# Tuning a Minibinder Against a Pseudomonas DUF4352 Protein

The starting design is a helical minibinder of 85 residues that rests its first two helices against a DUF4352 domain-containing protein from Pseudomonas.

Target: MNAVIKRTSFAAGNYVSAEAFANAQLEVNPFNANARLIDKVKTGRNKLDAMCITAIQRSDKNTRVSNTTTRELTFVLPADLAVGKYEVKSRDDVAFSFKNSDGKIYEGVSGEIEIEPASDENVKGRFNINIDMPDNEENIFILKGKFQVLKAG

Starting design: SRLRRVSRSEAAGLLEEYLDLIYEAFERALERLRRRGKEVTEEIVFRLRRVARRYFFRAYFLYRPVRFDPDLRDEMVREMEEVVQ

Predicted structure:
Amino acid sequence: MNAVIKRTSFAAGNYVSAEAFANAQLEVNPFNANARLIDKVKTGRNKLDAMCITAIQRSDKNTRVSNTTTRELTFVLPADLAVGKYEVKSRDDVAFSFKNSDGKIYEGVSGEIEIEPASDENVKGRFNINIDMPDNEENIFILKGKFQVLKAG
Amino acid sequence: SRLRRVSRSEAAGLLEEYLDLIYEAFERALERLRRRGKEVTEEIVFRLRRVARRYFFRAYFLYRPVRFDPDLRDEMVREMEEVVQ
């Protein structure tokens, strides 16, 4: 492993965790991030300013050769973020994505991300997201979790 | 080499340009329905938005670390067209 990679850990008190509730056709292990990225992007039909928070769970085996061994949760939220509930279905500047270890990407179709009071340095919240299952409407895939991450860094 | 690193600023620019392509295809699909005299229902709009979000995230993950995938646009256009067939 390169020395550049060995310091990719959360600050003390920071976390992103999630549990999956899915039927028997889809197994998703609990998610616990060990790294994160924050990007500023334009999103939606009107190119709204948004913050993308990506929580990353790297394999315990410290491999550098494949991104398919990592799992990622990405929250897209308004750049001017305030405490409150943000619905995935109704807002172009609110979105949720889960990238599993096999490289498959799952998008939230409904549910909410709730932003909680936190210090000025942190973004803290919880989420309850129904995941897009276009191949079979009987499939249930819900991601529920909580997070606290530094805004900068 | 096919692997070319870009800056985060370049990646953001590519993503924004791709966003234009996504919503151009979205609007083209709606116009195709209107020209056929078909109603643009809420279900059709919802399904097109699901495709738009899927390809936004695929591009976001792809462009963030490395480079543009030239097939990504064509895949997105085909999925938009499938919704309105």
């Amino acid at each position: 492993m390169n020395a550049v990679i060995k310091r990719t850990s959360f600050a003390a008190g920071n976390y992103v965790s999630a549990e999956a509730f899915a039927n028997a056709q889809l197994e998703v292990n609990p998610f616990n991030a060990n790294a994160r990225l924050i990007d500023k992007v334009k999103t939606g039909r009107n190119k709204l300013d948004a913050m993308c928070i990506t929580a990353i769970q790297r394999s315990d085996k410290n491999t550098r050769v494949s991104n398919t061994t990592t799992r990622e949760l990405t929250f897209v939220l308004p750049a001017d973020l305030a405490v409150g509930k943000y619905e995935v279905k109704s807002r172009d500047d609110v979105a949720f994505s889960f990238k599993n270890s096999d490289g498959k990407i799952y998008e939230g179709v409904s549910g909410e991300i709730e932003i909680e009071p936190a210090s000025d340095e942190n973004v803290k919240g919880r989420f309850n997201i129904n995941i897009d299952m276009p191949d079979n409407e009987e499939n249930i895939f819900i991601l529920k979790g909580k997070f606290q991450v530094l805004k900068a860094g | 080499s096919r692997l070319r690193r870009v800056s985060r600023s370049e990646a953001a620019g590519l993503l924004e340009e791709y966003l234009d392509l996504i919503y151009e295809a979205f609007e083209r699909a709606l116009e195709r329905l209107r020209r056929r005299g078909k109603e643009v229902t809420e279900e059709i709009v919802f399904r097109l938005r699901r495709v738009a979000r899927r390809y936004f995230f695929r591009a976001y993950f792809l462009y963030r670390p490395v480079r543009f995938d030239p097939d990504l646009r064509d895949e997105m256009v085909r999925e938009m067209e499938e919704v309105v067939q």

Helix 1 follows the target's stretch from Asp39 to Lys47. Helix 2 lays aromatic side chains across the target's strands and extends arginines toward its acidic Asp92 and Asp132. All structures and outcomes here are model predictions, untested by experiment. Each trial mutates the current lead, initially the starting design.

## Glu16Ser + Glu27Ala + Arg49Met

Q: The binder's Glu16, Glu27 and Arg49 form salt bridges with the target's Lys47, Arg45 and Asp92, respectively. Is predicted binding lower or higher after these mutations?

A: Far lower, with no reliable pose. Removing these charge pairs together probably costs too much.

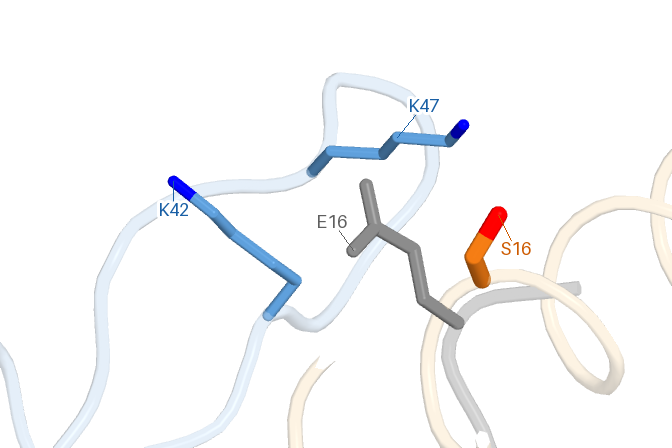
Glu16Ser overlaid on the lead's pose near Lys42 and Lys47, with the old side chain gray, the new one orange and target residues blue. Dashes in these pictures mark polar contacts in a single prediction; the text counts only contacts that most of the models share.

## Tyr23Trp + Arg49Ile

Q: Tyr23 rests on the target's Gly44 and Arg45, and Arg49 pairs with its Asp92. Would this variant be expected to lose grip?

A: Yes, its predicted grip loosens greatly, and its placement becomes uncertain. Isoleucine cannot pair with Asp92, though either mutation could be responsible.

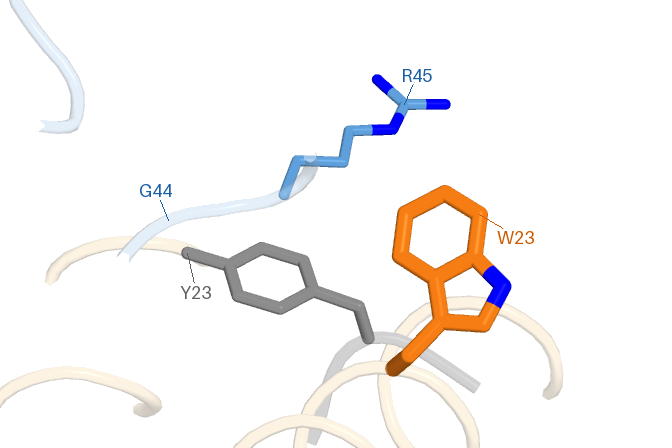
Tyr23Trp overlaid on the lead's pose beside target Gly44 and Arg45.

## Ile22Gln + Pro65Gly + Met76Leu

Q: None of these binder residues steadily touches the target. Is the variant a weaker or stronger partner in the model?

A: Much weaker, it appears, with no dependable pose. Contacts do not explain this; the binder's own fold may be disturbed.

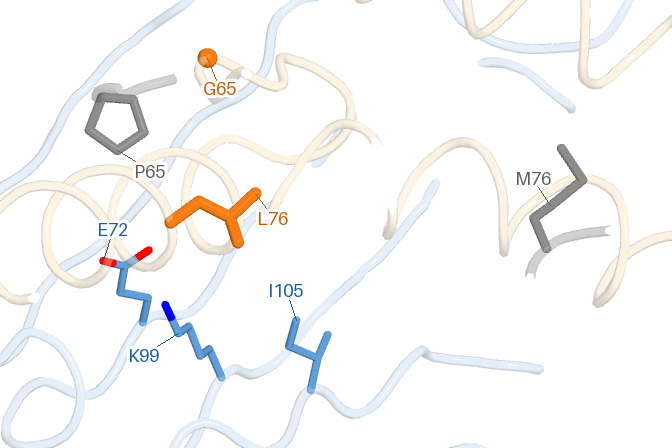
Pro65Gly + Met76Leu overlaid on the lead's pose, with target Glu72, Lys99 and Ile105.

## Leu19Val + Tyr23Trp + Arg53Lys

Q: Leu19 touches the target's Lys42, Thr43 and Lys47, and Tyr23 its Gly44 and Arg45. Arg53 hydrogen-bonds to the target backbone at Val88, Arg91 and Val94. Is predicted binding increased, decreased or unchanged?

A: Increased, and all three mutations enter the current lead. Val19 keeps the Thr43 contact. Trp23 adds a hydrogen bond to Thr43 and reaches Asp92, while Lys53 retains the backbone bonds and lies against Asp92 and Ala95. The larger ring may fit this loop better, but the credit cannot be divided. Tryptophan's acceptance here points to Arg49Ile as the earlier problem.

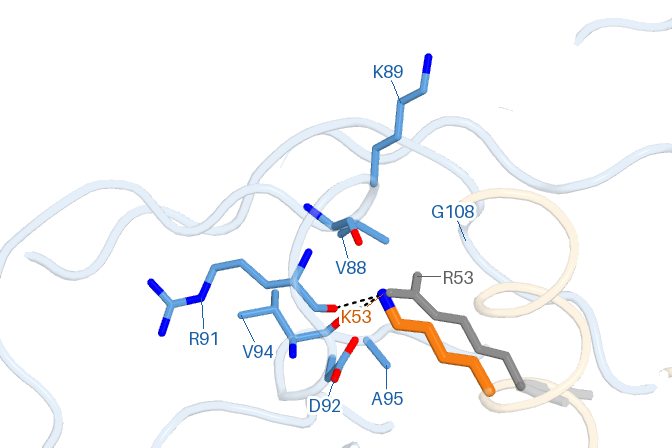
Arg53Lys among target Val88, Arg91, Asp92, Val94 and Ala95.

## Phe61Arg + Arg64Met

Q: Phe61 touches the target's Ile105, while Arg64 meets its Leu37 and pairs with Glu72. Is a colleague right to expect poorer binding from this variant?

A: No, predicted binding is comparable, and the lead stays. Met64 only grazes Asp39, but Arg61 takes over Glu72, hydrogen-bonds to Ser97 and still touches Ile105. Relocating the salt bridge may offset its loss.

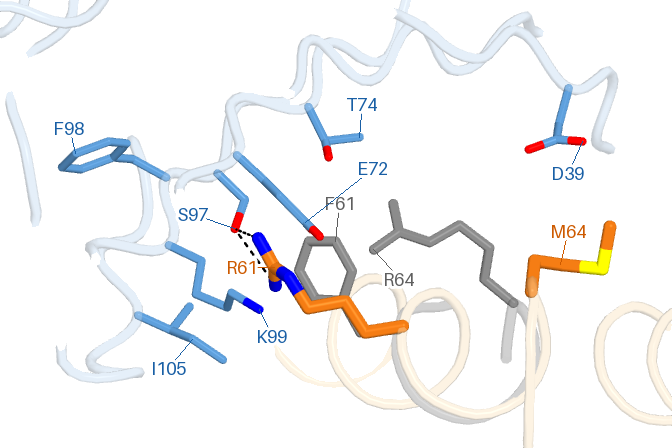
Phe61Arg + Arg64Met near target Asp39, Glu72, Ser97 and Ile105.

## Glu16Gln + Phe26Val + Lys53Ile

Q: Glu16 pairs with the target's Lys47, Phe26 leans on its Arg45, and Lys53 bonds to its backbone. Does predicted binding go down or up?

A: Neither; it is essentially the same, so nothing is kept. Gln16 hydrogen-bonds to the backbone of Lys42, Val26 scarcely reaches Arg45, and Ile53 touches Ala95 but loses the backbone bonds. Gains and losses may cancel.

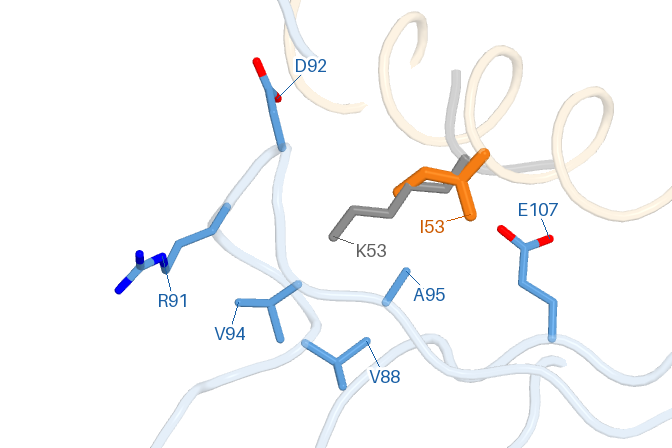
Lys53Ile near target Val88, Arg91, Val94 and Ala95.

## Arg49Ala + Arg54Lys + Phe57Trp

Q: Arg49 pairs with the target's Asp92, and Arg54 with its Glu107 and Asp132. Phe57 covers target Thr74, Val76 and Ala95 through Ser97. Would the modelled grip loosen?

A: Yes, sharply, and no convincing pose emerges. Tryptophan may crowd this patch, while alanine gives up the charge pair with Asp92.

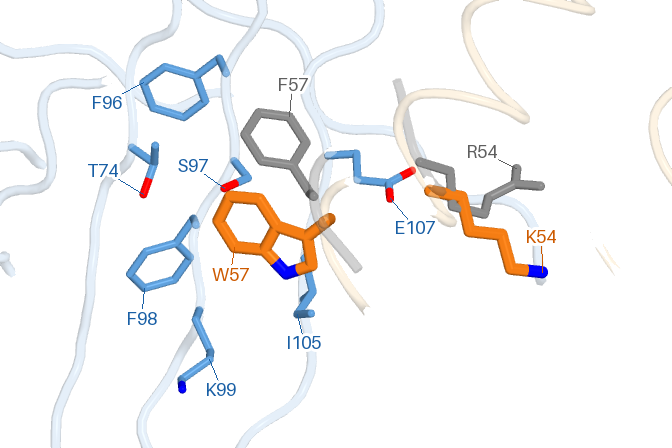
Phe57Trp + Arg54Lys overlaid on the lead's pose near target Thr74, Phe96, Ser97 and Glu107.

## Glu16Arg + Phe26Tyr + Tyr60His

Q: Glu16 pairs with the target's Lys47, and Phe26 touches its Arg45. Tyr60 hydrogen-bonds to target Asp39 and rests on Cys52. Do these mutations make a weaker or stronger predicted partner?

A: Far weaker, it appears. Tyr26 still touches Arg45, but Arg16 finds no steady contact, perhaps repelled by the lysines. His60 bonds to Thr54 and seems too short to retain Asp39 and Cys52.

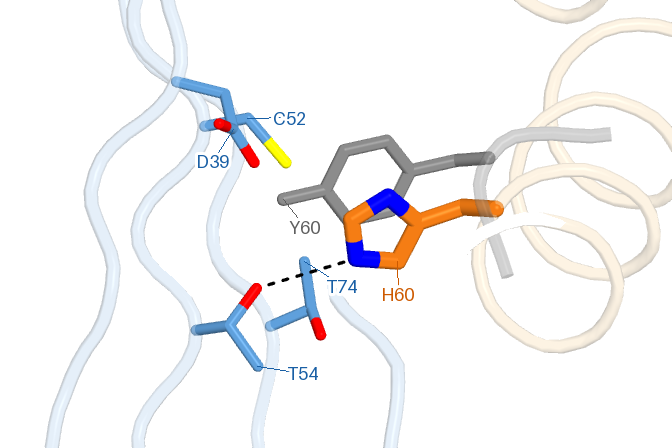
Tyr60His among target Asp39, Cys52, Thr54 and Thr74.

## Leu15Asn + Arg50His

Q: Leu15 has no steady target contact in the current lead. Arg50 lies on the target's Val109 and pairs with its Asp132. How would you classify the predicted effect: increased, decreased or unchanged binding?

A: Greatly decreased, with no trustworthy pose. Histidine, shorter and mostly neutral, probably serves Asp132 poorly, and asparagine may weaken helix 1.

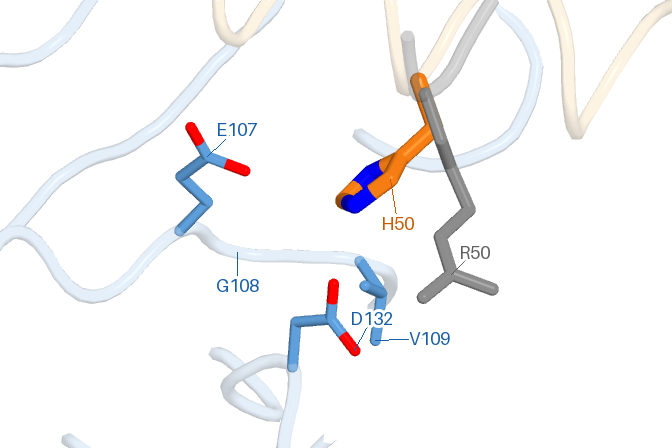
Arg50His overlaid on the lead's pose near target Val109 and Asp132.

## Phe26Leu + Phe46Arg

Q: These phenylalanines rest on the target's Arg45 and Lys89, respectively. A colleague predicts poorer binding after the mutations. Do you agree?

A: The model sides with your colleague by a wide margin, and settles on no pose. Valine at 26 was tolerated, so suspicion falls on Arg46, which would put a positive charge beside Lys89.

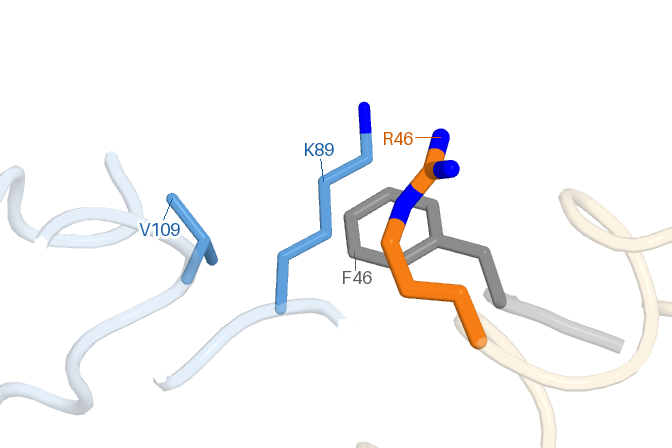
Phe46Arg overlaid on the lead's pose beside target Lys89 and Val109.

## Arg49Met + Arg54Lys + Phe57His

Q: The two arginines engage the target's Asp92, Glu107 and Asp132, and Phe57 covers the patch around its Val76. Is computed binding lower or higher?

A: Much lower, and the binder cannot be placed reliably. Histidine may be too polar for this patch, but the arginine changes confound that reading.

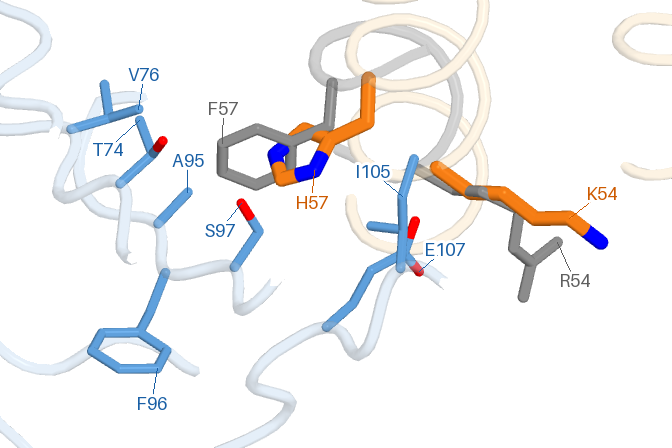
Phe57His + Arg54Lys overlaid on the lead's pose near target Thr74, Val76, Ala95 and Glu107.

## Arg50Lys + Lys53Arg + Arg54Lys

Q: Arg50 pairs with the target's Asp132, Lys53 bonds to its backbone, and Arg54 pairs with its Glu107 and Asp132. Would these swaps loosen the predicted grip?

A: Yes, plainly. Lys50 keeps its contacts and Arg53 the backbone bonds, but Lys54 only brushes Glu107. Lysine's shorter reach at 54 may matter, as may undoing Arg53Lys.

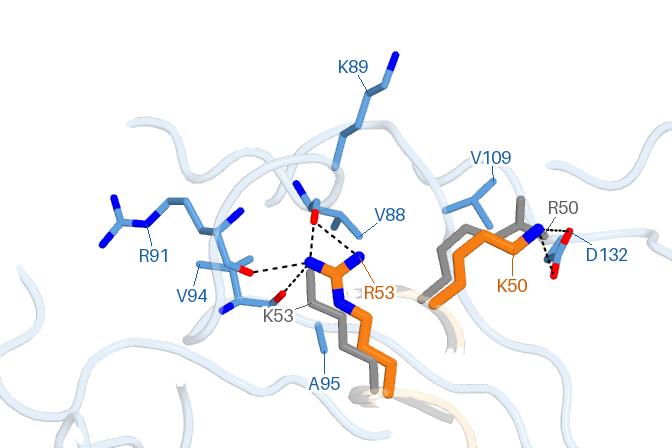
Lys53Arg + Arg50Lys near target Val88, Arg91, Val94, Val109 and Asp132.

## Arg49Phe + Arg50Leu + Lys53Pro

Q: Arg49 and Arg50 pair with the target's Asp92 and Asp132, and Lys53 bonds to its backbone. Is this variant modelled as a weaker or stronger partner?

A: Far weaker, it appears, without a credible pose. The salt bridges cannot form, and proline probably distorts helix 2.

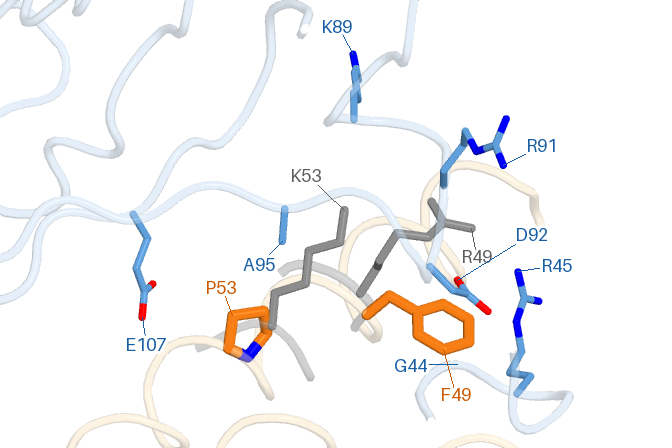
Lys53Pro + Arg49Phe overlaid on the lead's pose near target Lys89, Arg91, Asp92 and Ala95.

## Phe46Leu + Arg50Ala

Q: Phe46 touches the target's Lys89, and Arg50 its Val109 and Asp132. Is expected binding increased, decreased or unchanged?

A: Strongly decreased. The binder shifts, neither new residue holds a contact, and Arg54 loses its salt bridges. The original pair may anchor this end of helix 2.

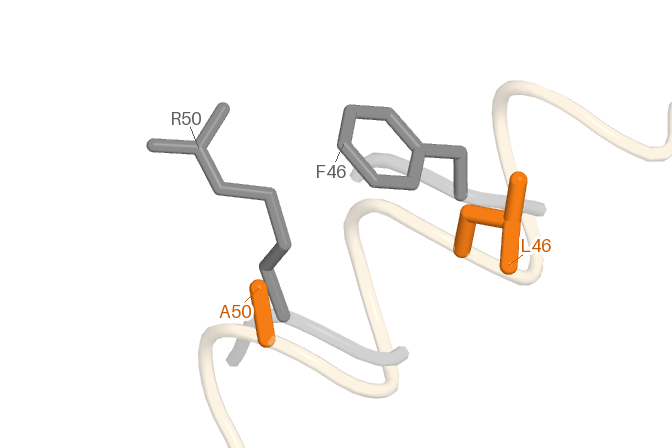
Phe46Leu + Arg50Ala with the old binder overlaid on the new pose and no target residue near enough to draw.

## Arg49Glu + Phe57Met + Arg64Phe

Q: Arg49 pairs with the target's Asp92 but sits near its like-charged Arg45. Phe57 covers the strands, and Arg64 pairs with target Glu72. Is a colleague's forecast of poorer binding borne out?

A: Yes, predicted binding is far poorer, and the binder moves. Glu49 pairs with Arg45 instead of Asp92, Met57 loses Ala95 and Phe96, and Phe64 lies on Asp39 and Val41. The new contacts apparently cannot replace the old.

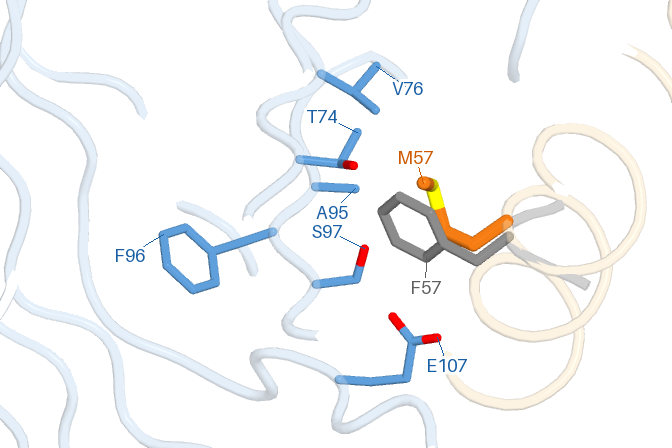
Phe57Met among target Thr74, Val76, Ala95, Phe96 and Ser97.

## Leu15Phe + Glu16Gln

Q: Leu15 lacks a steady contact, and Glu16 pairs with the target's Lys47. Is predicted binding lower or higher after these mutations?

A: Higher, and both join the current lead. Phe15 reaches Val41, as does Val19, while Gln16 trades the salt bridge for a hydrogen bond to the backbone of Lys42. Better cover of the hydrophobic Val41 may explain the gain, though neither mutation is tried alone.

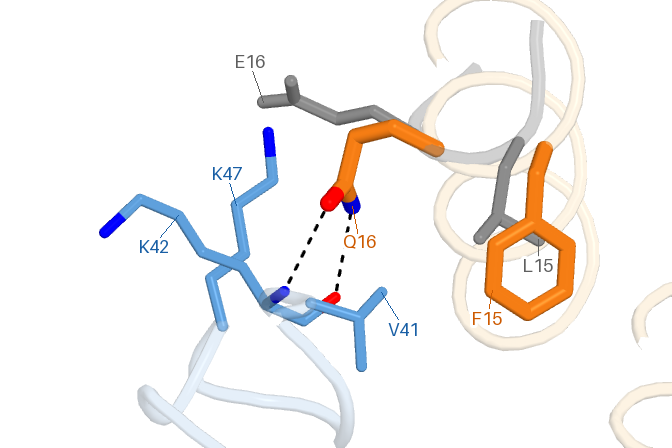
Glu16Gln + Leu15Phe beside target Val41, Lys42 and Lys47.

## What this target wants

The best design carries Leu15Phe + Glu16Gln + Leu19Val + Tyr23Trp + Arg53Lys and is predicted to bind far better than the start.

Final design: SRLRRVSRSEAAGLFQEYVDLIWEAFERALERLRRRGKEVTEEIVFRLRRVAKRYFFRAYFLYRPVRFDPDLRDEMVREMEEVVQ

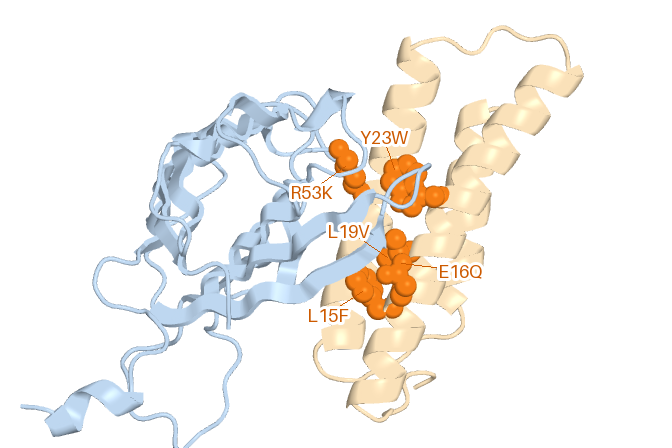
The final complex, target pale blue and binder pale orange, with side chains that differ from the start as orange spheres.

On helix 1, the predictions favor hydrophobic Phe15 and Val19 over the target's Val41, a neutral hydrogen-bonding Gln16 at its Lys42, and a large Trp23 against its Thr43 to Arg45.

On helix 2, they favor aromatic rings and positive charge. Phe46 rests on the target's Lys89, Phe57 covers the patch around its Val76, and Tyr60 bonds to its Asp39 and Thr54. Arg49, Arg50 and Arg54 face the target's Asp92, Asp132 and Glu107, while Lys53 engages its backbone. Positions 26, 53, 61 and 64 allow some latitude in combination.

Every variant replacing Arg49, Arg50 or Phe57 is predicted to bind worse, though none of these changes is isolated. The predictions also argue against positive charges facing the target's lysines at binder positions 16 and 46, proline within helix 2, and assuming that residues without target contacts are free to change.